# An antibody Fv against a helical face of a bacterial sigma factor

The surface covered by the binder was a helical face of a bacterial RNA polymerase sigma factor, where leucines and a neighbouring tryptophan and tyrosine lay among polar and charged side chains.

Target sequence: DDLTLQEALNGFLGMLGEEKRNIFLRRYWYLDSVAEIAKRFGVSQSKVKTTLFRIRKQLREYLRKEGYTV

Starting antibody Fv: VH: DVQLQESGPSLVKPSQTLSLTCSVTGDSITSGYWSWIRKFPGNRLEYMGYVSGRGSTYYNPSLKSRISITRDTSKNQYYLDLNSVTTEDTATYYCANLDKGYWGQGTLVTVSA VL: DIVLTQSPATLSVTPGNSVSLSCRASQSVSYLLHWYQQKSHESPRLLIKFTSPSHSGIPSRFSGSGSGTDFTLSINSVETEDFGMYFCQQSQRRPPTFGGGTKLEIK

The two are predicted to dock like this:
């Protein structure tokens, strides 16, 4: 169900540190490009990509523990 | 450029049904959550409910069975029906997509004998 | 329902000065607290979604902070176009609820 998955996503994002959460939200909610995010946060594009990859991996692990197929 | 526009009567008599239309341009209502929100005199906002892009609905329990939110994807419109209105339902009604920050300009509906 | 209490109800400020607006939730809303501006005769405008990140196109003088039950919207160096109503809104629990608003007006 869309709401149950949304609730799980919200819970996961609440566990992240503020900077990582804001990077994720910029990419996937606000649809900023990696370049725009890098500029906003004062970091390299490579750092943004690595951060997002790690967050996605953590999210997949979290959702599997909560019983979602990912 | 996304635009939401409310339309419908500005005056409704007590006990009648308030019916409003939200016309959406620039985005498709087939995804996301499409809401109705009202602002009472005195600036109090109340979330009324949504219809989703897949057709599911949610209604604020405070409105119980008086509210119905429906959609027509071929027209890219969604609708509010609020039954059995009283003067306490006088408010500015907004259509909105809260996730994306879209709001219509609002339409004042007065319920008066 | 989660009650959001905004304070102060009215805040008078001279342009150029900075202000902070408070939103307190009756129970935790985690980071799911959002801020809107509504000027006279306009629809609400999303300023901050998810506590701190500004929505697209929002001036940098607007910033948000807080967590759990206590949240703040800060406006550095208020400009004349900033006067109007400010609402917080939570999406942690259905129904989403709004605060009663803070009116920002010229001193």
């Amino acid at each position: 169900d869309d709401l149950t998955l949304q609730e799980a996503l919200n819970g996961f994002l609440g566990m992240l540190g503020e900077e990582k959460r804001n990077i994720f939200l910029r990419r996937y909610w606000y649809l900023d490009s990696v370049a725009e995010i890098a500029k906003r946060f004062g970091v390299s594009q490579s750092k943004v990509k690595t951060t997002l990859f790690r967050i996605r991996k953590q999210l997949r692990e979290y959702l599997r523990k909560e019983g979602y197929t990912v | 450029d996304v635009q939401l526009q409310e339309s419908g009567p500005s005056l409704v008599k007590p006990s009648q049904t308030l019916s409003l239309t939200c016309s959406v341009t620039g985005d498709s209502i087939t995804s996301g959550y499409w809401s109705w929100i009202r602002k009472f005199p005195g600036n109090r906002l109340e979330y009324m409910g949504y219809v989703s892009g897949r057709g599911s609905t949610y209604y604020n329990p405070s409105l119980k069975s008086r509210i119905s939110i429906t959609r027509d994807t071929s027209k890219n419109q969604y609708y509010l029906d609020l039954n059995s209105v009283t003067t306490e339902d006088t408010a500015t009604y907004y259509c909105a997509n809260l996730d994306k920050g879209y709001w219509g300009q609002g339409t004042l509906v007065t319920v008066s004998a | 329902d989660i009650v959001l209490t905004q304070s102060p109800a009215t805040l008078s400020v001279t342009p150029g000065n900075s202000v902070s607006l408070s939103c307190r939730a009756s129970q935790s809303v985690s980071y799911l607290l959002h801020w809107y501006q509504q000027k006279s005769h306009e629809s609400p405008r999303l300023l901050i979604k998810f506590t701190s990140p500004s929505h697209s196109g929002i001036p940098s003088r607007f910033s948000g902070s807080g967590s759990g039950t206590d949240f703040t919207l800060s406006i550095n160096s208020v400009e004349t176009e900033d006067f109007g109503m400010y609402f917080c809104q939570q999406s942690q629990r259905r129904p989403p609820t709004f605060g009663g608003g803070t009116k920002l007006e010229i001193k």

Every structure and binding effect described here was computed, not measured. Binder residues carry the prefix H: (heavy chain) or L: (light chain), and target residues have none. Numbering is sequential along each chain. Each round began from the best design so far, called the parent.

## The light-chain loops and CDR-H3

Round 1 combined D to A at position H:99, Y to N at L:31 and F to Y at L:50. In CDR-H3, H:D99 had rested on W29 and made a backbone hydrogen bond to it. In CDR-L1, L:Y31 had covered N10, L13, G14 and R21 and hydrogen-bonded to the N10 backbone, while L:F50 in CDR-L2 had met L25 and W29. The variant was likely a far poorer binder than the parent. It could not be placed reliably on the target, and no single substitution could be blamed.

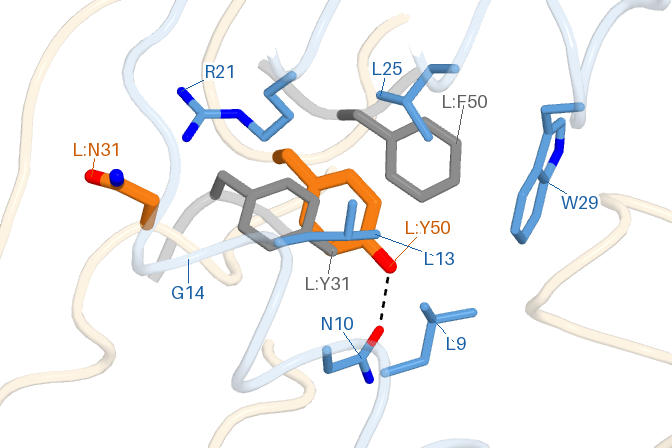
Y to N at L:31 and F to Y at L:50 near N10, L13, L25 and W29, with old side chains gray, new ones orange and target residues blue. Each close-up shows one of several predicted models, with close polar atoms joined by dashes; only those that persist from model to model count as bonds in the text.

Round 2 made D to R at position H:99, F to T at L:50 and S to Y at L:54. The first two sites had touched W29, and the backbone of L:S54 had hydrogen-bonded to R26. Under these substitutions, predicted binding was far worse. No dependable structure emerged, though changing two neighbours of W29 at once may have been disruptive.

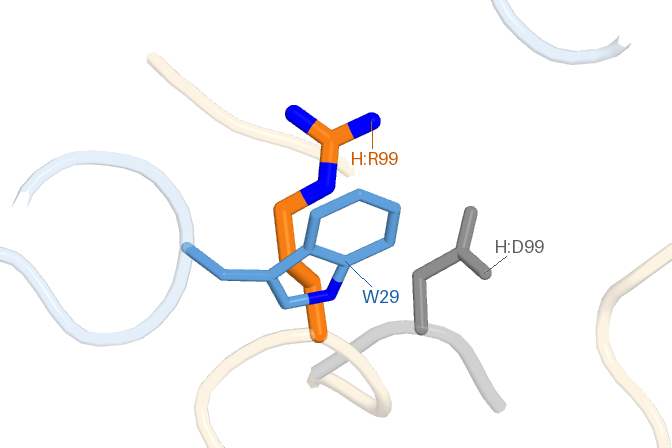
D to R at H:99 beside W29.

Round 3 changed S to G at position L:30, where the CDR-L1 serine had only grazed G14. The predicted effect was to weaken binding. The variant's placement was uncertain, and so faint a contact did not explain the loss. Glycine may have made the loop more flexible.

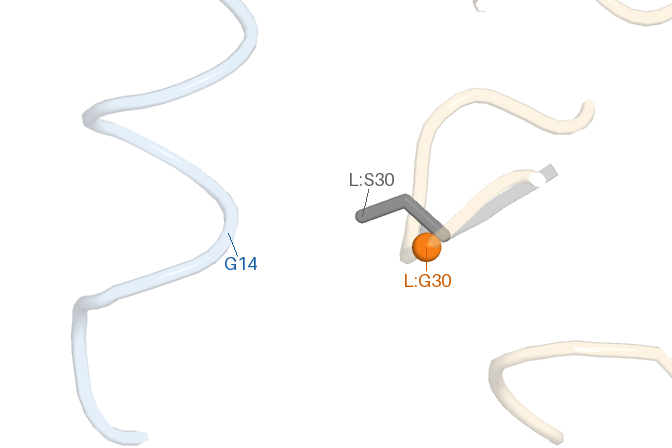
S to G at L:30 beside G14.

Round 4 brought together Y to H at position L:31, K to L at L:49 and P to L at L:53. The tyrosine had spanned the patch around L13, the framework lysine had leaned on W29, and the CDR-L2 proline had touched N22 and Y30. This was likely a better binder, and it became the parent. L:H31 kept only L13 and R21, and L:L49 still met W29. L:L53 extended its reach to L25 and R26, while L:H55 gained a hydrogen bond to Y30. Fuller packing around L:53 plausibly outweighed the losses at L:31, although no substitution was tested alone.

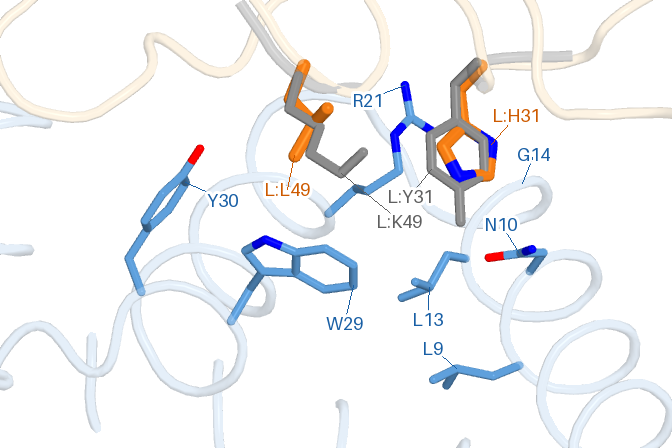
Y to H at L:31 and K to L at L:49 near N10, L13, R21 and W29.

Round 5 paired Y to F at position H:58 with L to K at L:49. The CDR-H2 tyrosine had made no lasting contact, and the leucine had lain against W29. With this pair, modelled binding was better, and both substitutions were carried forward. L:K49 also packed against W29, and H:F58 stayed out of contact, so the contacts did not account for the gain. Lysine can interact favorably with an aromatic ring, but either change could have been responsible.

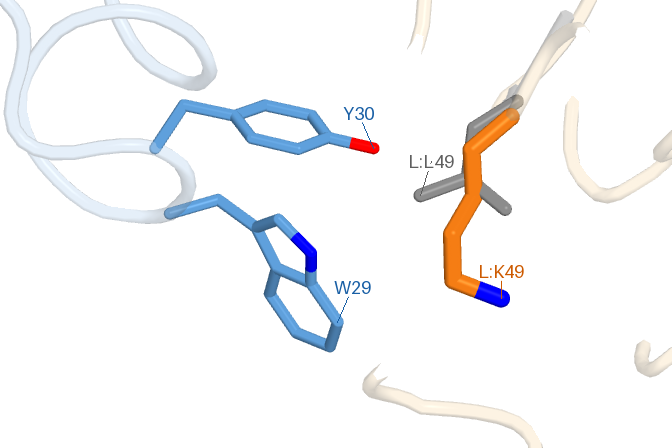
L to K at L:49 beside W29 and Y30.

## CDR-L2 and its surroundings

Round 6 made Y to F at position H:33 and F to Y at L:50. The CDR-H1 tyrosine had brushed D2, L3 and Q6, and the phenylalanine had sat against L25 and W29. Together they were predicted to weaken binding greatly, and no trustworthy complex resulted. An added hydroxyl may have suited the nonpolar site at L:50 poorly, but the hydroxyl lost at H:33 could also have mattered.

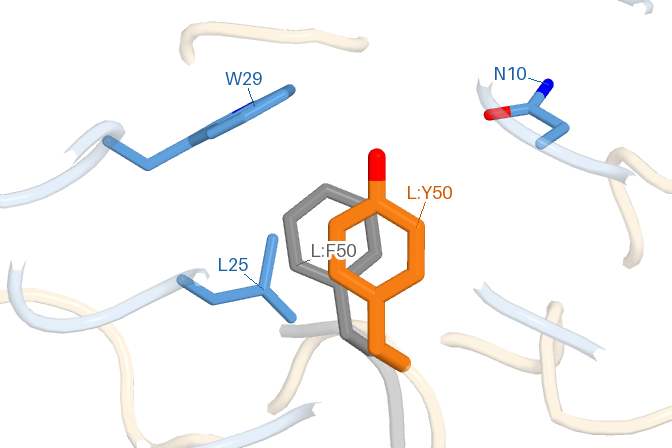
F to Y at L:50 near N10, L25 and W29.

Round 7 introduced L to F at position L:32 and L to Q at L:53. The first leucine had touched N10, and the second, in this parent, N22, L25 and Y30. The result was likely a much poorer binder, with no well-defined position on the target. Extra bulk beside N10 or a polar amide beside L25 were both possible causes.

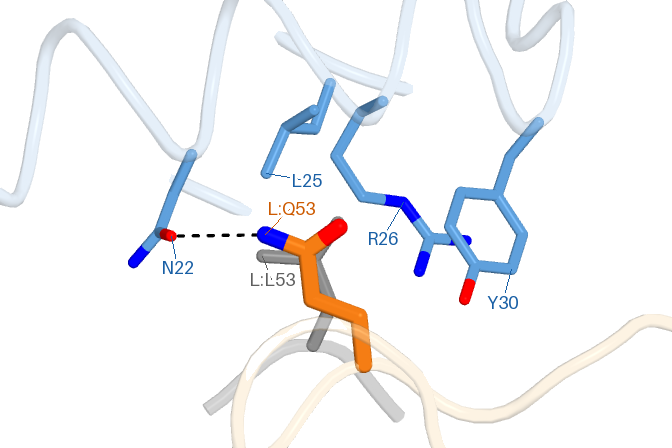
L to Q at L:53 among N22, L25, R26 and Y30.

Round 8 tested L to M at position L:53 alone, replacing the same contact with N22, L25 and Y30. Under this substitution, computed binding was far worse. The new contacts could not be established. Since methionine is also nonpolar, but longer and more flexible, the site probably depended on shape as well as hydrophobicity.

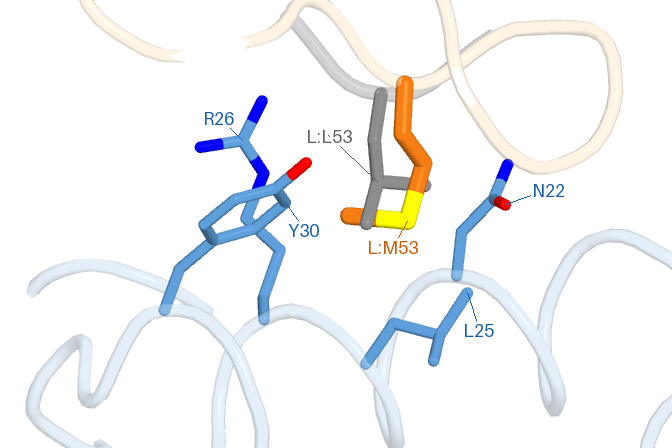
L to M at L:53 among N22, L25, R26 and Y30.

## The heavy-chain edge and the light-chain centre

Round 9 combined Y to L at position H:50 with L to R at L:32. The CDR-H2 tyrosine had just reached target residue L3, and the leucine had packed against N10. The expected effect was to weaken binding sharply. Both replacements kept those contacts, and H:Y33 even gained packing with L3 and Q6 and a hydrogen bond to the D2 backbone. The contacts thus left the loss unexplained, although partly burying an arginine could have been costly.

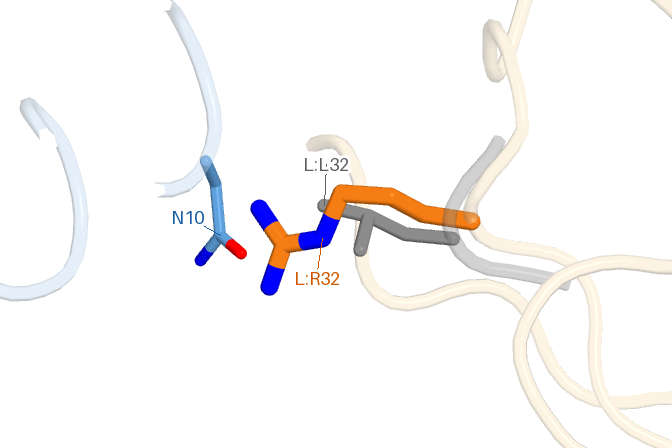
L to R at L:32 beside N10.

Round 10 made R to S at position H:54, H to F at L:31 and L to P at L:53. The CDR-H2 arginine had formed a salt bridge with D1, the histidine had touched N10, L13 and R21, and the leucine N22, L25 and Y30. This was likely a poorer binder than the parent. L:F31 added G14, but the salt bridge vanished, proline missed L25, and L:H55 lost its hydrogen bond to Y30. Any of these losses might have contributed.

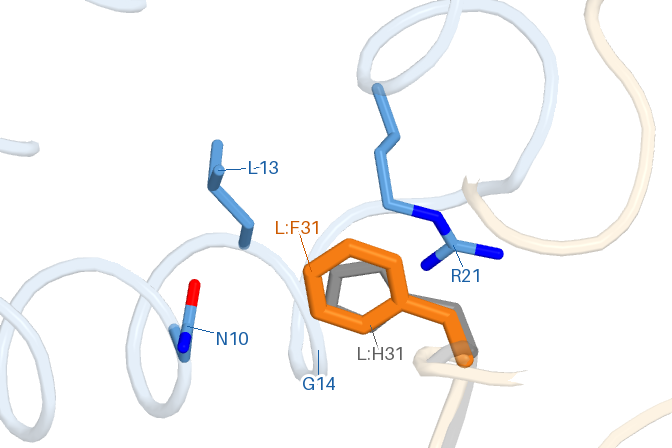
H to F at L:31 near N10, L13, G14 and R21.

Round 11 repeated H to F at position L:31 and L to P at L:53, replacing the same contacts around L13 and L25 while retaining H:R54. Predicted binding was again worse, so the decline did not require losing that arginine. L:F31 again reached G14, whereas L:P53 touched only N22 and the bond from L:H55 to Y30 disappeared. Proline seemed the likelier cause.

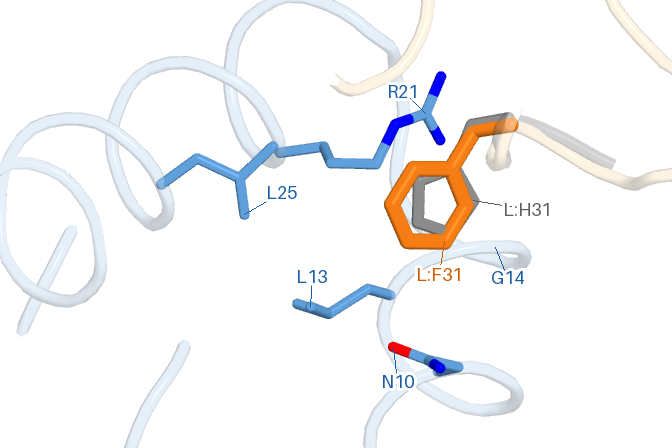
H to F at L:31 near N10, L13, G14, R21 and L25.

Round 12 joined Y to G at position H:33 with F to H at L:50. The tyrosine had skimmed D2, L3 and Q6, and the phenylalanine had bridged L25 and W29. The pair weakened modelled binding. H:G33 made no stable contact, L:H50 held only L25, and L:K49 also left W29. Poorer cover of the tryptophan was a plausible reason, though the glycine's share was unknown.

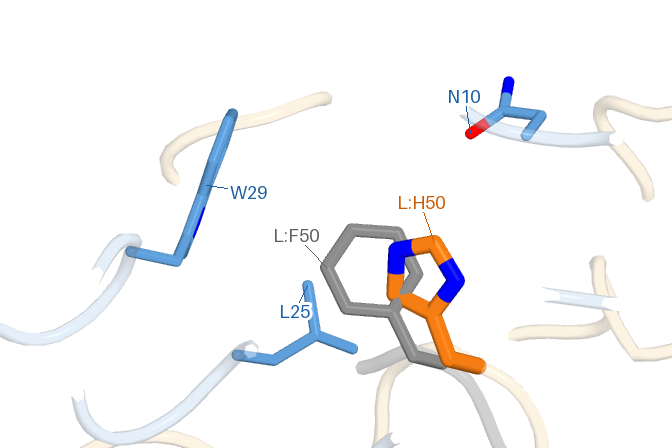
F to H at L:50 near N10, L25 and W29.

Round 13 changed L to I at position L:53, where leucine had met N22, L25 and Y30. The variant was likely a far poorer binder, and it settled into no reliable arrangement. Isoleucine matches leucine in size, so the result suggested a need for precise fit in this parent.

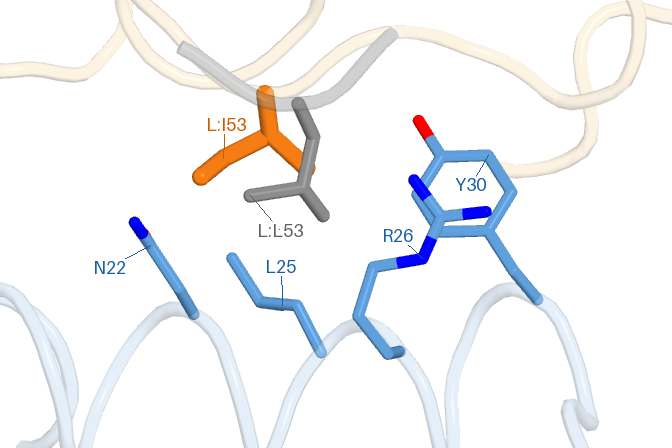
L to I at L:53 among N22, L25, R26 and Y30.

Round 14 made Y to R at position H:33, where the ring had lightly touched D2, L3 and Q6. With arginine, predicted binding was far worse, despite the acidic D2 nearby. No credible complex was available to explain why. The ring may have supported the loops or shielded the target's leucine more than its faint contacts implied.

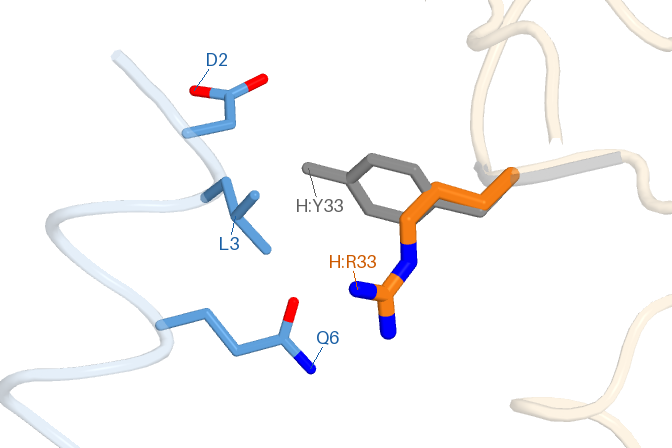
Y to R at H:33, laid onto the parent's pose, near D2, L3 and Q6.

Round 15 changed H to Y at position L:31, where histidine had rested on N10, L13 and R21. The substitution was predicted to strengthen binding, and this variant became the parent. The restored tyrosine regained G14 and the hydrogen bond to the N10 backbone. As the only change, it earned the credit, probably because its longer side chain covered the patch and brought a hydroxyl to the backbone.

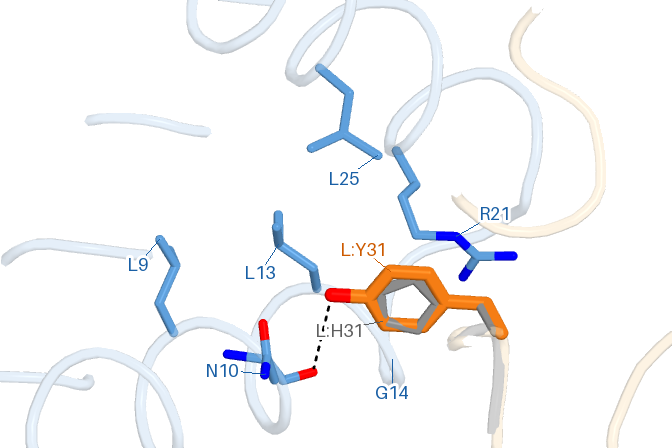
H to Y at L:31 near N10, L13, G14 and R21.

## The patch around L25, W29 and Y30

Round 16 combined S to T at position L:30, L to V at L:53 and S to T at L:54. L:S30 had grazed G14, L:L53 had contacted N22, L25, R26 and Y30, and the L:S54 backbone had bonded to R26. The variant was likely on par with the parent, which was retained. L:T30 made no persistent contact, but valine kept leucine's partners and L:T54 kept the backbone bond. Valine branches near the backbone as isoleucine does, so such branching alone could not explain round 13. The different neighbouring residues may have mattered.

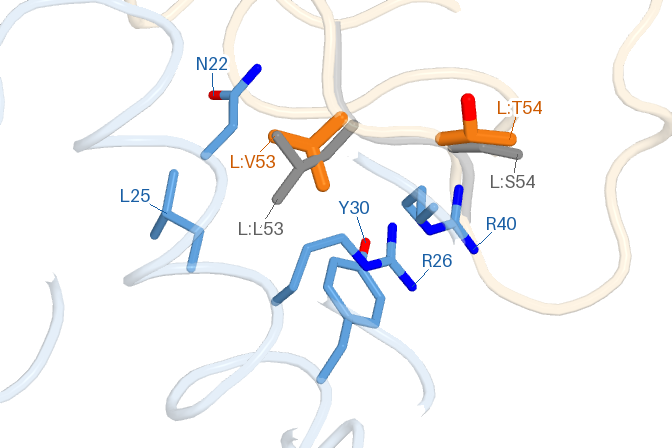
L to V at L:53 and S to T at L:54 near N22, L25, R26 and Y30.

Round 17 made Y to A at position H:50, F to Y at L:50 and L to A at L:53. The old residues had packed, respectively, against L3, against L25 and W29, and against N22, L25, R26 and Y30. Under these substitutions, computed binding was far worse. H:A50 lost its contact, L:A53 scarcely reached the target, and H:D99 and L:K49 stopped packing against W29. A new hydrogen bond from L:Y50 to W29 and a salt bridge from L:R94 to E7 apparently could not repay the lost packing.

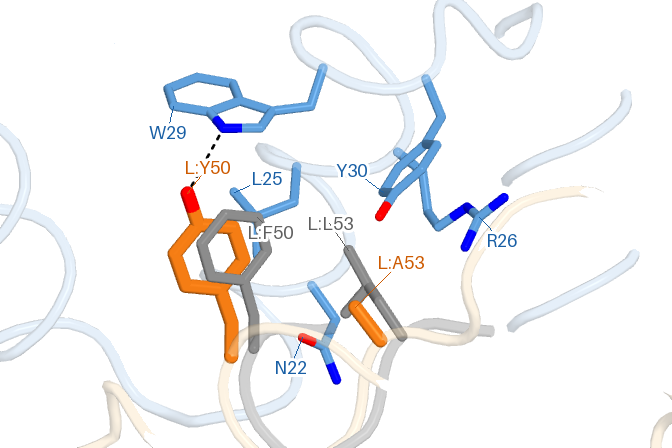
L to A at L:53 and F to Y at L:50 near N22, L25, W29 and Y30.

Round 18 introduced Y to V at position H:50, D to E at H:99 and F to K at L:50. The tyrosine had lain on L3, the aspartate on W29, and the phenylalanine on L25 and W29. Their predicted effect was to weaken binding. H:E99 kept W29, added a backbone hydrogen bond to it and also bonded to Q6, while other heavy-chain residues gained contacts with D2, L3 and Q6. However, H:V50 left the target, L:K50 touched only L25, and L:K49 lost W29. Adjacent lysines may have disturbed the packing around the tryptophan.

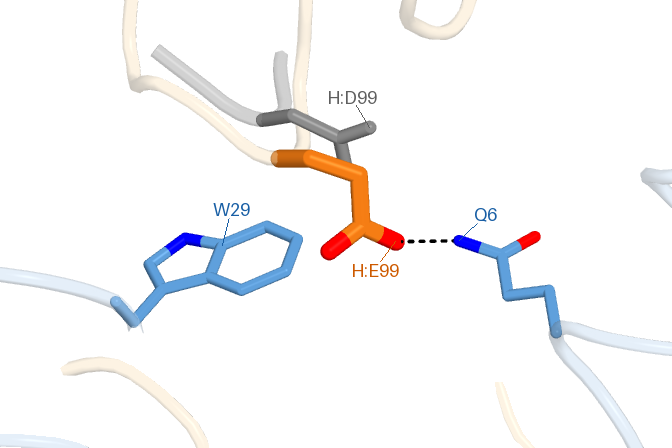
D to E at H:99 beside Q6 and W29.

## The interface as a whole

The best design was the one from round 15: VH: DVQLQESGPSLVKPSQTLSLTCSVTGDSITSGYWSWIRKFPGNRLEYMGYVSGRGSTFYNPSLKSRISITRDTSKNQYYLDLNSVTTEDTATYYCANLDKGYWGQGTLVTVSA VL: DIVLTQSPATLSVTPGNSVSLSCRASQSVSYLLHWYQQKSHESPRLLIKFTSLSHSGIPSRFSGSGSGTDFTLSINSVETEDFGMYFCQQSQRRPPTFGGGTKLEIK

It was predicted to bind far better than the start, with moderate confidence in the modelled interface. Only P to L at position L:53 and Y to F at H:58 remained as differences. The leucine's added contacts made it the likelier contributor, but no round separated the two.

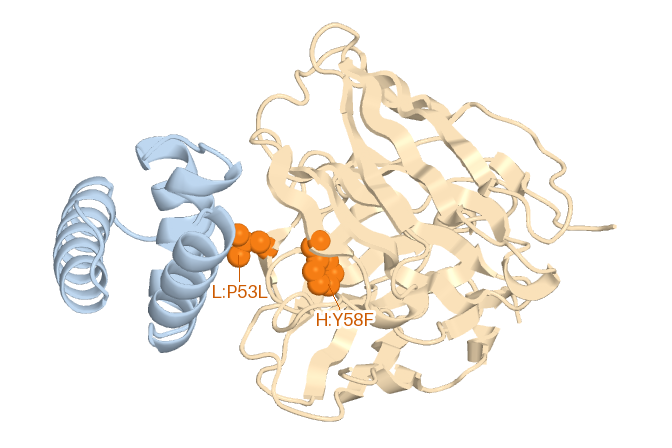
The whole final complex, with the target pale blue, the binder pale orange and the side chains that differ from the start as orange spheres.

The predictions favored an interface carried mainly by the light chain. They preferred tyrosine at L:31, covering L13, G14 and R21 while bonding to the N10 backbone, and phenylalanine at L:50 against L25 and W29, with L:K49 and H:D99 also on the tryptophan. At L:53 they favored leucine, with valine tolerated in one combination. Hydrogen bonds ran from L:S52 to E18 and N22, from the L:54 backbone to R26, and from L:H55 to Y30. L:L32 covered N10, while H:Y33, H:Y50 and L:R94 gathered around target residue L3.

The clearest substitutions to avoid were those predicted to harm binding on their own: methionine or isoleucine at L:53, glycine at L:30 and arginine at H:33. Every variant that replaced L:F50, L:L32, H:Y50 or H:D99 also fared worse, though always alongside other changes. Overall, the predictions favored preserving close packing around L25, W29 and Y30 over trading it for new polar contacts.